Fitting a helical minibinder to a Streptomyces RICIN domain protein

This site on a Streptomyces RICIN domain-containing protein posed a problem of mixed chemistry. Aromatic and aliphatic side chains lay among charged groups and glycine-rich loops, so a binder had to cover greasy surface without stranding polar atoms that give up water when buried. The structures and binding outcomes described here were all computed, and none was measured in an experiment.

Target sequence: MRFGKIFGVTAGASLLFIGVGTGTANASGSAIIENQHSGLCIGVGSQRGNGAPAIQWGCVPGGVTPSDMKWSRWDGSASDGTAVTLLRNHYSDKCLGVGSSLANGAGVIQWDCNNASDEKWWFEDGELRNVYSGKCLGTGSSQSTGTQLIQWDCNGASDERWRMYSV

Starting binder: SQAERFEEFEEIYNELVEAFKEVKSEEDRQELLEALNVLLDQSEDVYHDVYYEGQDPELKAKFAELILGIEDLIAQAQQ

Predicted complex (target, then binder):
Amino acid sequence: MRFGKIFGVTAGASLLFIGVGTGTANASGSAIIENQHSGLCIGVGSQRGNGAPAIQWGCVPGGVTPSDMKWSRWDGSASDGTAVTLLRNHYSDKCLGVGSSLANGAGVIQWDCNNASDEKWWFEDGELRNVYSGKCLGTGSSQSTGTQLIQWDCNGASDERWRMYSV
Amino acid sequence: SQAERFEEFEEIYNELVEAFKEVKSEEDRQELLEALNVLLDQSEDVYHDVYYEGQDPELKAKFAELILGIEDLIAQAQQ
Repeated sequence: MRFGKIFGVTAGASLLFIGVGTGTANASGSAIIENQHSGLCIGVGSQRGNGAPAIQWGCVPGGVTPSDMKWSRWDGSASDGTAVTLLRNHYSDKCLGVGSSLANGAGVIQWDCNNASDEKWWFEDGELRNVYSGKCLGTGSSQSTGTQLIQWDCNGASDERWRMYSV
Repeated sequence: SQAERFEEFEEIYNELVEAFKEVKSEEDRQELLEALNVLLDQSEDVYHDVYYEGQDPELKAKFAELILGIEDLIAQAQQ
């Protein structure tokens, strides 16, 4: 308990001792997710609520990326047995999803991680395709920071293609 | 305040740097890593707010440097 004593003294003032082993880090690791058209990164800004938008924002090359643009990757399976990923935000602790919408142009959101198919994504050839809707995550050709991400029919365009960088 | 949180986190970080020099066992190493990960999580949470508030670029830079130091020490302790 050597380090527990250090934690205990400081945690009494700062609560640093809480949550041992309850962090968000996991075996699949974390990623920054950059759009190939805009060069911007998926984040949530300072919003933690269910239904709040997922947005694109300026990536921080060579610097420390704020936690809202860091995503833990979690392995999962679709109902047909194919491998999928779930994306859990470091800041909000919520998952990237589309809710119940099947529509083109519907805004992509964050929601409590509930293992529903709208929070499961196939990641293939740079495309993030939603298991529930079958549509791809995109920016609607936006290159502006703060734009809410959308789902749209997968069309191979660069605004529907993403790069993941391990962090 | 955020500046006071920085000073607290920096002090803890400096203590963990010294503790790393005294790691002798796998148990010590695991305890150190747990402490560093908790400190990293807490530091990143405050850094996020400092980053988006945009009011104190010097404090933002200090937190960024601290976070990089914590991550480096985690990497060293994992070897």

The starting design, a 79-residue helical minibinder, served as the first lead. A script chose the edits, and each trial was built on the current lead and compared with it.

Trial 1 was p.Arg5Thr/p.Ala19Leu/p.Ala64Val. Binder Arg5 had no steady contact, Ala19 in helix 1 rested on target Phe3, and Ala64 in helix 3 met target Val64. The variant ranked far worse, and the model could not place it reliably. Larger side chains may have crowded the two alanine sites, but no edit could be singled out.

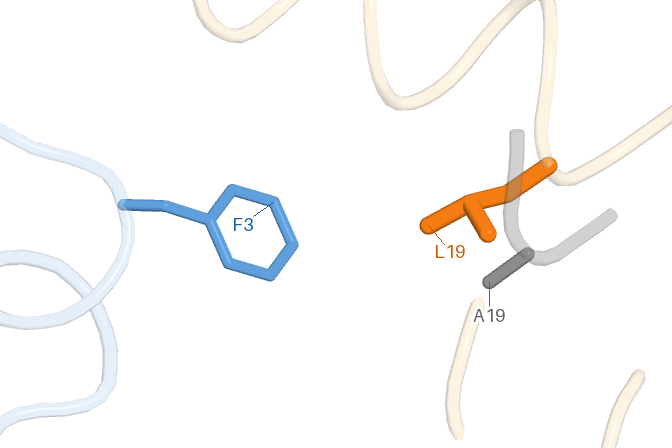
The p.Ala19Leu edit beside target Phe3, with the old side chain gray, the new one orange and target residues blue, as in all the close-ups. Here and below, any dashes link polar atoms that lie close in one sampled model; a bond that most other predictions lack is treated as absent in the text.

Trial 2, p.Val38Ile/p.Tyr52Met, altered helix 2. Val38 had touched target Phe7, while Tyr52 lay against target Trp57, Pro66 and Asp68 and hydrogen-bonded to that aspartate. Predicted binding was greatly reduced, with no trustworthy pose. Methionine has neither a ring nor a hydroxyl, a plausible cause, although the isoleucine may have contributed.

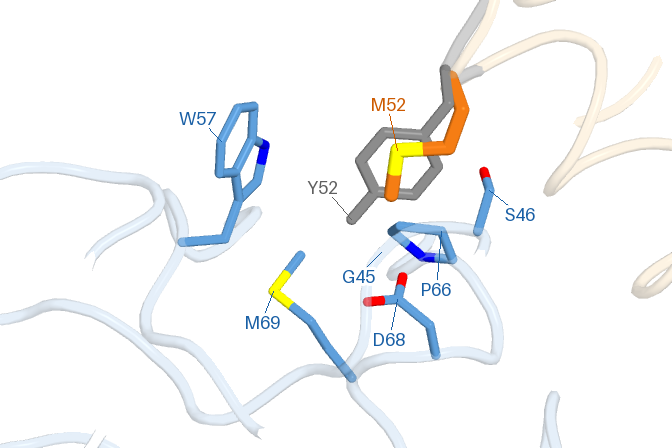
The p.Tyr52Met edit, laid onto the earlier design's pose, with target Trp57, Pro66 and Asp68.

In trial 3, p.Arg5Asp/p.Glu15Asp/p.Glu44Val, the two helix 1 residues had no steady partners, whereas Glu44 in helix 2 formed a salt bridge with target Lys70. The modelled interface deteriorated. Val44 only grazed target Ser67, the binder shifted, and its Asp45 lost a salt bridge to target Arg48. Despite new contacts elsewhere, a short nonpolar side chain probably suited this polar spot poorly.

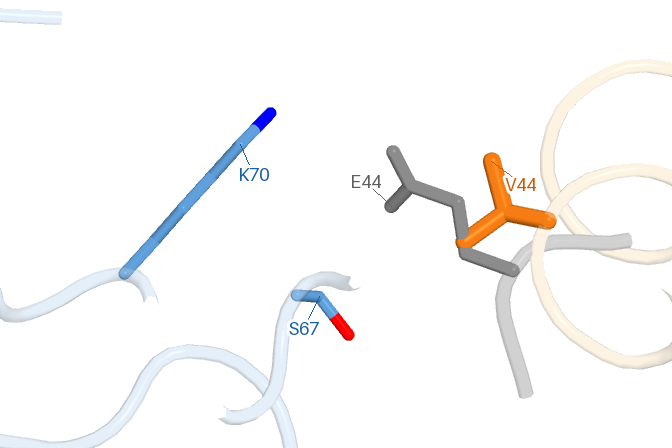
The p.Glu44Val edit with target Ser67 and Lys70.

Trial 4 combined p.Ala19Ser/p.Tyr52Glu/p.Ile67Met. The original residues had contacted, respectively, target Phe3, the patch around Trp57 and Asp68, and Val64. By the model, this variant was much less likely to bind, and its placement was uncertain. A glutamate facing target Asp68 could have added charge repulsion to the loss of the ring.

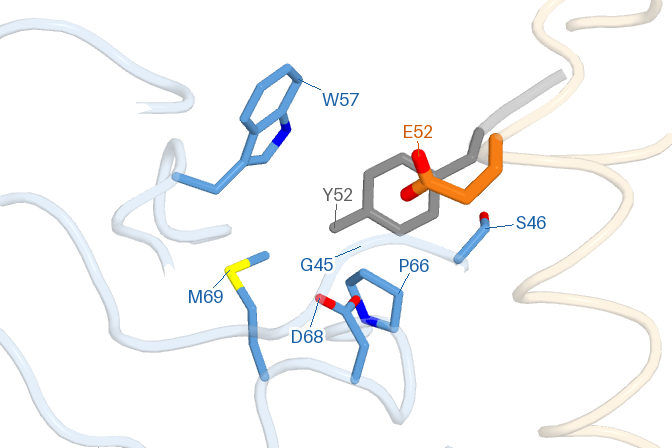
The p.Tyr52Glu edit, laid onto the earlier design's pose, near target Trp57 and Asp68.

Trial 5 was p.Asn37Gln/p.Tyr52Trp/p.Ala64Asp. Asn37 in helix 2 had no steady partner, Tyr52 bridged target Trp57 and Asp68, and Ala64 touched target Val64. The set was predicted to weaken binding severely. No dependable pose emerged to show whether the bulkier indole or another edit was responsible.

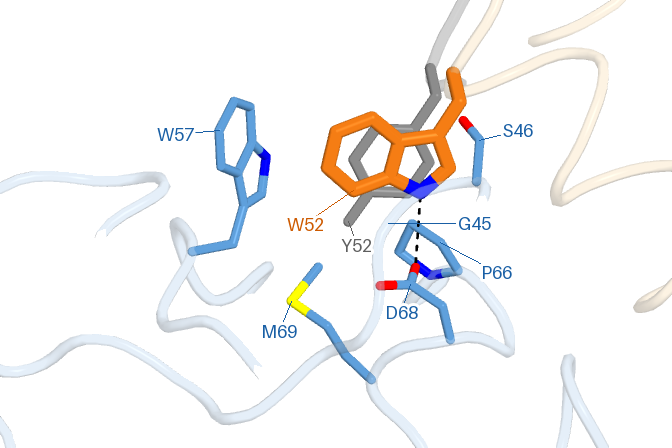
The p.Tyr52Trp edit with target Trp57, Pro66 and Asp68.

Trial 6, p.Glu8Gln/p.Ala35Ile/p.Asp45Thr, replaced two residues without steady contacts, along with Asp45, the helix 2 partner of target Arg48. It ranked worse. In a shifted pose, Ile35 reached target Phe7 and binder Asp28 met target Phe3, but Thr45 merely brushed Arg48. The added packing may not have repaid the loss of the carboxylate.

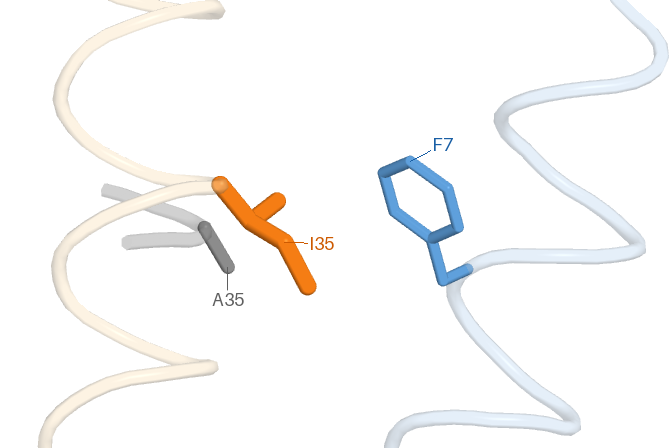
The p.Ala35Ile edit beside target Phe7.

Trial 7 paired p.Tyr52His/p.Ala64Tyr, changing the binder's contacts with the target's Trp57 patch and with its Val64. Predicted binding was sharply reduced, and the model found no convincing arrangement. Either the smaller ring at 52 or the much larger side chain at 64 could have disturbed the fit.

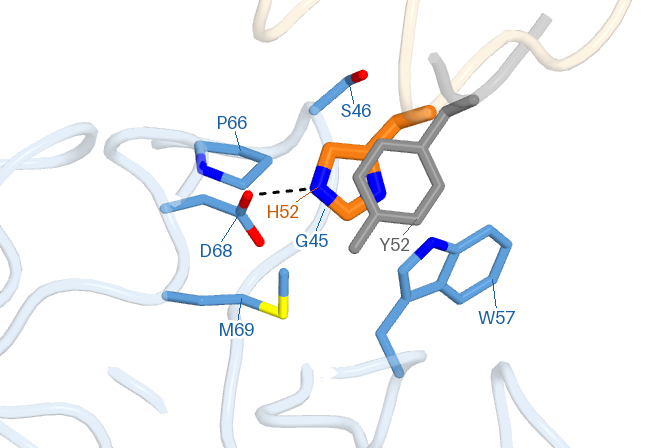
The p.Tyr52His edit with target Trp57, Pro66 and Asp68.

In trial 8, p.Arg5Ser/p.Asp28Tyr/p.Tyr52Lys, Arg5 had no steady contact, Asp28 in helix 2 skimmed target Phe3, and Tyr52 hydrogen-bonded to target Asp68. The variant ranked far worse and lacked a reliable pose. Lysine could in principle pair with Asp68, but charge probably could not replace a flat ring against target Trp57.

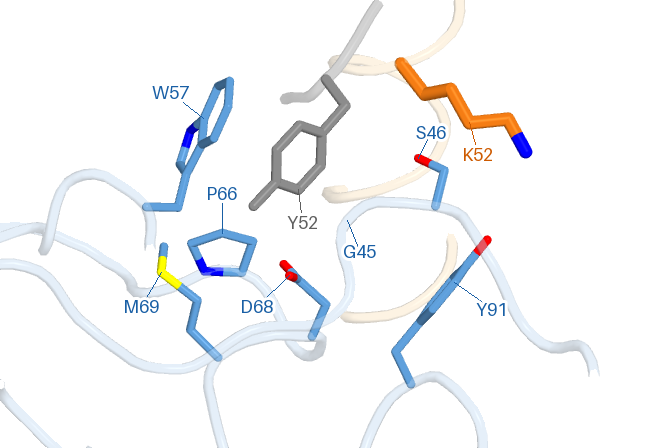
The p.Tyr52Lys edit, laid onto the earlier design's pose, near target Trp57, Asp68 and Tyr91.

Trial 9, p.Phe9Leu/p.Asn14Glu/p.Tyr52His, changed two helix 1 residues with no steady contacts, plus the tyrosine on target Trp57, Pro66 and Asp68. The model judged it less likely to bind. His52 kept the Trp57 contact and the Asp68 hydrogen bond but missed Pro66, so it seemed a partial substitute. The milder decline than in trial 7 suggested that Tyr64 had done additional harm there. The starting design remained the current lead.

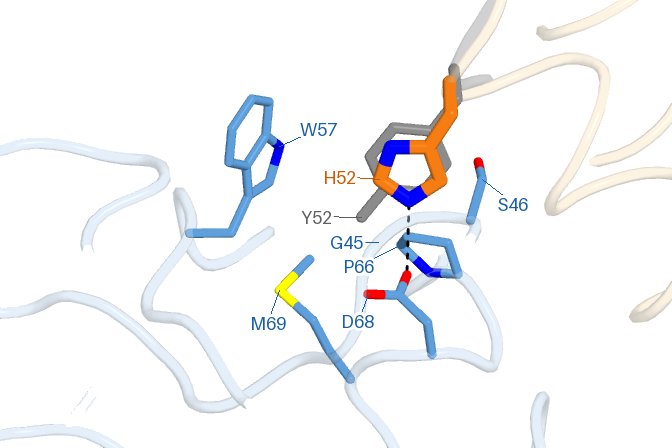
The p.Tyr52His edit among target Trp57, Pro66, Asp68 and Met69.

Trial 10 was p.Ala19Gln/p.His48Ile/p.Ala64Glu. The alanines had touched target Phe3 and Val64. His48, in helix 2, hydrogen-bonded to the backbone of target Gly45 and lay against Ser46, Asp68 and Tyr91. The modelled interface improved, and this variant became the current lead. Ile48 covered all of those histidine partners without the hydrogen bond, Glu64 still met target Val64, and Gln19 made no steady contact. As the binder shifted, its Asp41 paired with target Arg48, and its Glu44 left target Lys70 to hydrogen-bond with Ser67. Isoleucine may have fitted more snugly, at a lower cost in shed water, though its effect was not isolated.

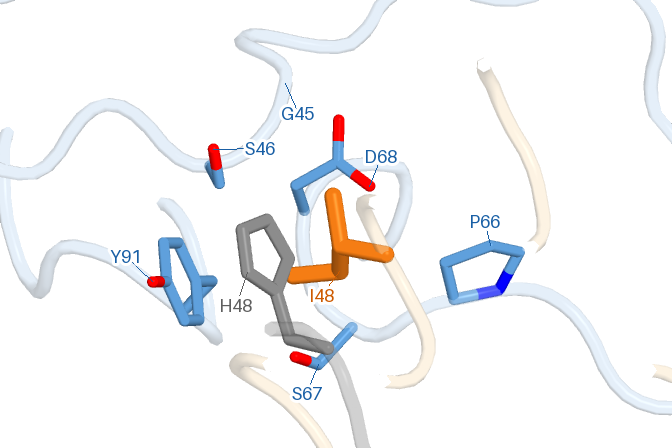
The p.His48Ile edit with target Gly45, Ser46, Asp68 and Tyr91.

Trial 11, p.Leu32Phe/p.Gln42Phe/p.Glu44Gln, fell entirely in helix 2. In the current lead, Leu32 and Gln42 had no steady contacts, and Glu44 hydrogen-bonded to the side chain and backbone of target Ser67. The edits were predicted to strengthen binding, and all three were carried forward. Gln44 kept the backbone bond and lay against target Pro66 and Ser67, where a neutral amide may have been easier to bury than a charge. The pose moved again, and binder Asp45 lost its salt bridge to target Arg48. Neither phenylalanine touched the target steadily, so the contacts did not explain any part they played.

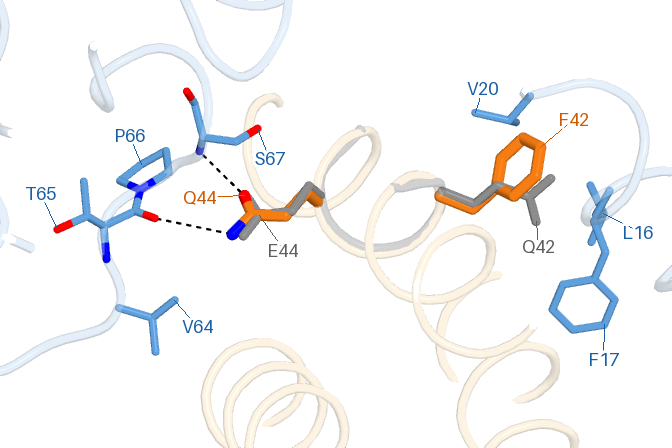
The p.Glu44Gln and p.Gln42Phe edits, with the old binder laid onto the new pose, near target Leu16, Phe17, Pro66 and Ser67.

Trial 12 was p.Ile12Leu/p.Gln44Ile/p.Tyr47Lys. Ile12 in helix 1 had no steady partner, and Gln44 bonded to the backbone of target Ser67. Tyr47, in helix 2, lay on target Val64 and Pro66 and hydrogen-bonded to the Val64 backbone. Predicted binding was greatly reduced, and no credible pose remained. Losing the amide and the phenol together probably released the binder's hold on this loop.

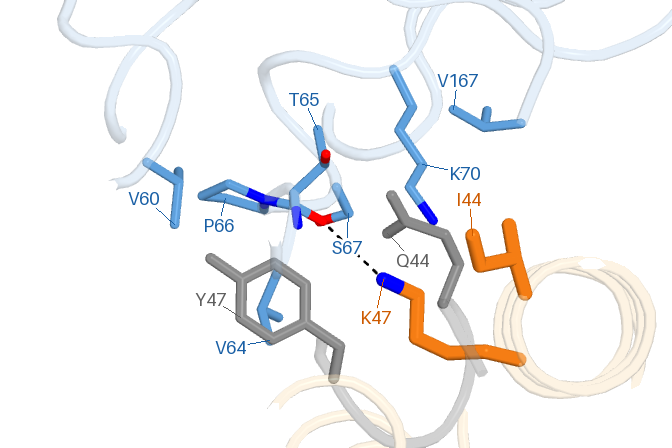
The p.Gln44Ile and p.Tyr47Lys edits with target Val64, Pro66, Ser67 and Lys70.

Trial 13, p.Phe42Gln/p.Gln44Glu/p.Ile48His, restored three starting residues. Phe42 had no steady contact, Gln44 met target Pro66 and Ser67, and Ile48 covered target Gly45, Ser46, Asp68 and Tyr91. The variant ranked far worse. Gln42 touched target Leu15, Glu44 regained target Lys70, and His48 recovered its bond to target Gly45. However, the shifted binder lost the hydrogen bonds from its Asp45 to target Tyr91 and from its Asp49 to target Ser46. The original polar pairings apparently came with a poorer overall fit.

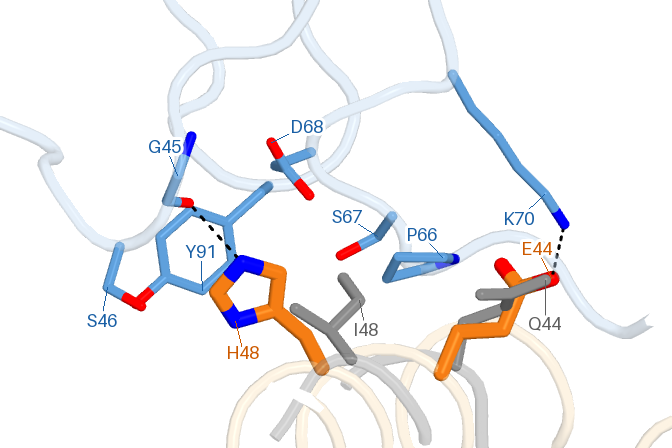
The p.Ile48His and p.Gln44Glu edits with target Gly45, Asp68, Lys70 and Tyr91.

In trial 14, p.Asp41Tyr/p.Phe42Gln/p.Tyr52Trp, neither Asp41 nor Phe42 had a steady partner in the current lead, while Tyr52 lay on target Gly45, Trp57, Asp68 and Met69. By the model, binding became much less likely. Tyr41 reached target Ile18, and Gln42 grazed target Ala13 and Ser14. Trp52 kept the Asp68 hydrogen bond and spread onto target Ser46 and Ile55. Meanwhile, binder Asp45 lost target Tyr91, and binder Tyr47 lost its bond to the target Val64 backbone. The indole may have levered the helix out of place, although removing Phe42, as in trial 13, could also have mattered.

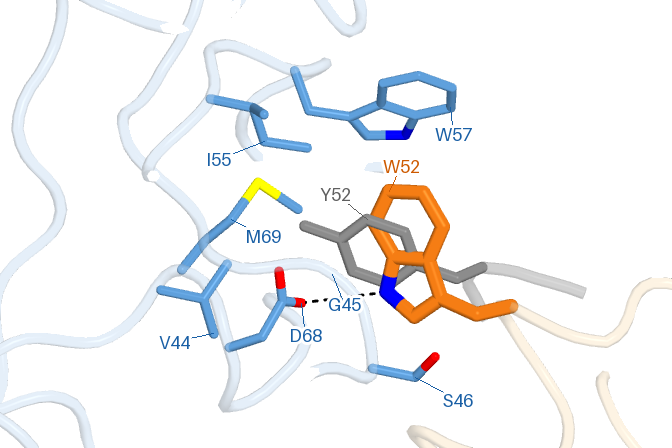
The p.Tyr52Trp edit with target Ser46, Ile55, Trp57 and Asp68.

Trial 15, p.Leu39Met/p.Asp41Phe, replaced two helix 2 residues that lacked steady contacts. Predicted binding was improved, and both edits were kept. Met39 met target Phe7, and Phe41 settled against target Ile18, Val20, Arg48 and Tyr91. With the accompanying shift, binder Val23, Asp28 and Glu31 closed on target Phe3. The new side chains plausibly buried nonpolar surface that had been left uncovered, though their separate shares were unknown.

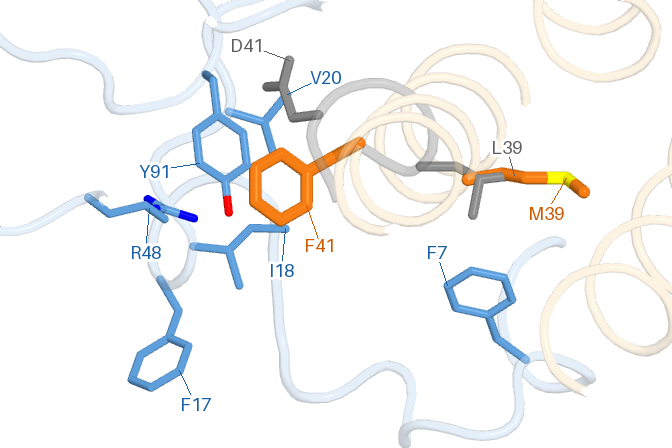
The p.Asp41Phe and p.Leu39Met edits with target Phe7, Ile18, Val20, Arg48 and Tyr91.

This variant was the best overall. It ranked far better than the start, had a confidently predicted interface, and carried p.Ala19Gln/p.Leu32Phe/p.Leu39Met/p.Asp41Phe/p.Gln42Phe/p.Glu44Gln/p.His48Ile/p.Ala64Glu.

Final binder: SQAERFEEFEEIYNELVEQFKEVKSEEDRQEFLEALNVMLFFSQDVYIDVYYEGQDPELKAKFEELILGIEDLIAQAQQ

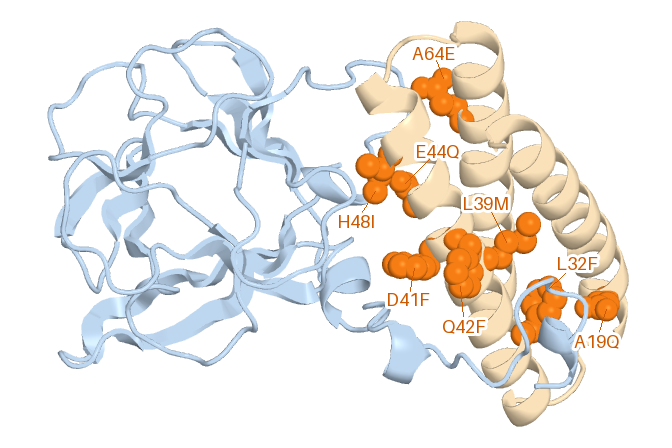
The whole final complex, with the target pale blue, the binder pale orange and side chains that differ from the start as orange spheres.

The predictions favored a binder whose helix 2 carried most of the interface, though every edit had been tested alongside others. They favored tyrosine at 52, against target Trp57 and Asp68, and at 47, along the target's Val64 loop, where binder Gln44 supplied a neutral amide for backbone hydrogen bonds. The best model had isoleucine at 48 and phenylalanine at 41 flanking target Tyr91, with binder Asp45 and Asp49 hydrogen-bonding to target Tyr91 and Ser46, and binder Tyr51 resting on target Trp57 and Pro66. Hydrophobic cover for the target's N-terminal segment also appeared useful: binder Phe32 finally met Phe3, and binder Met39 and Phe42 met Phe7.

The predictions argued against replacing Tyr52, putting branched nonpolar residues at 44, or removing Phe42, Asp45 or Tyr47. They gave little reason to protect the starting salt bridges at the expense of close packing and well-placed hydrogen bonds.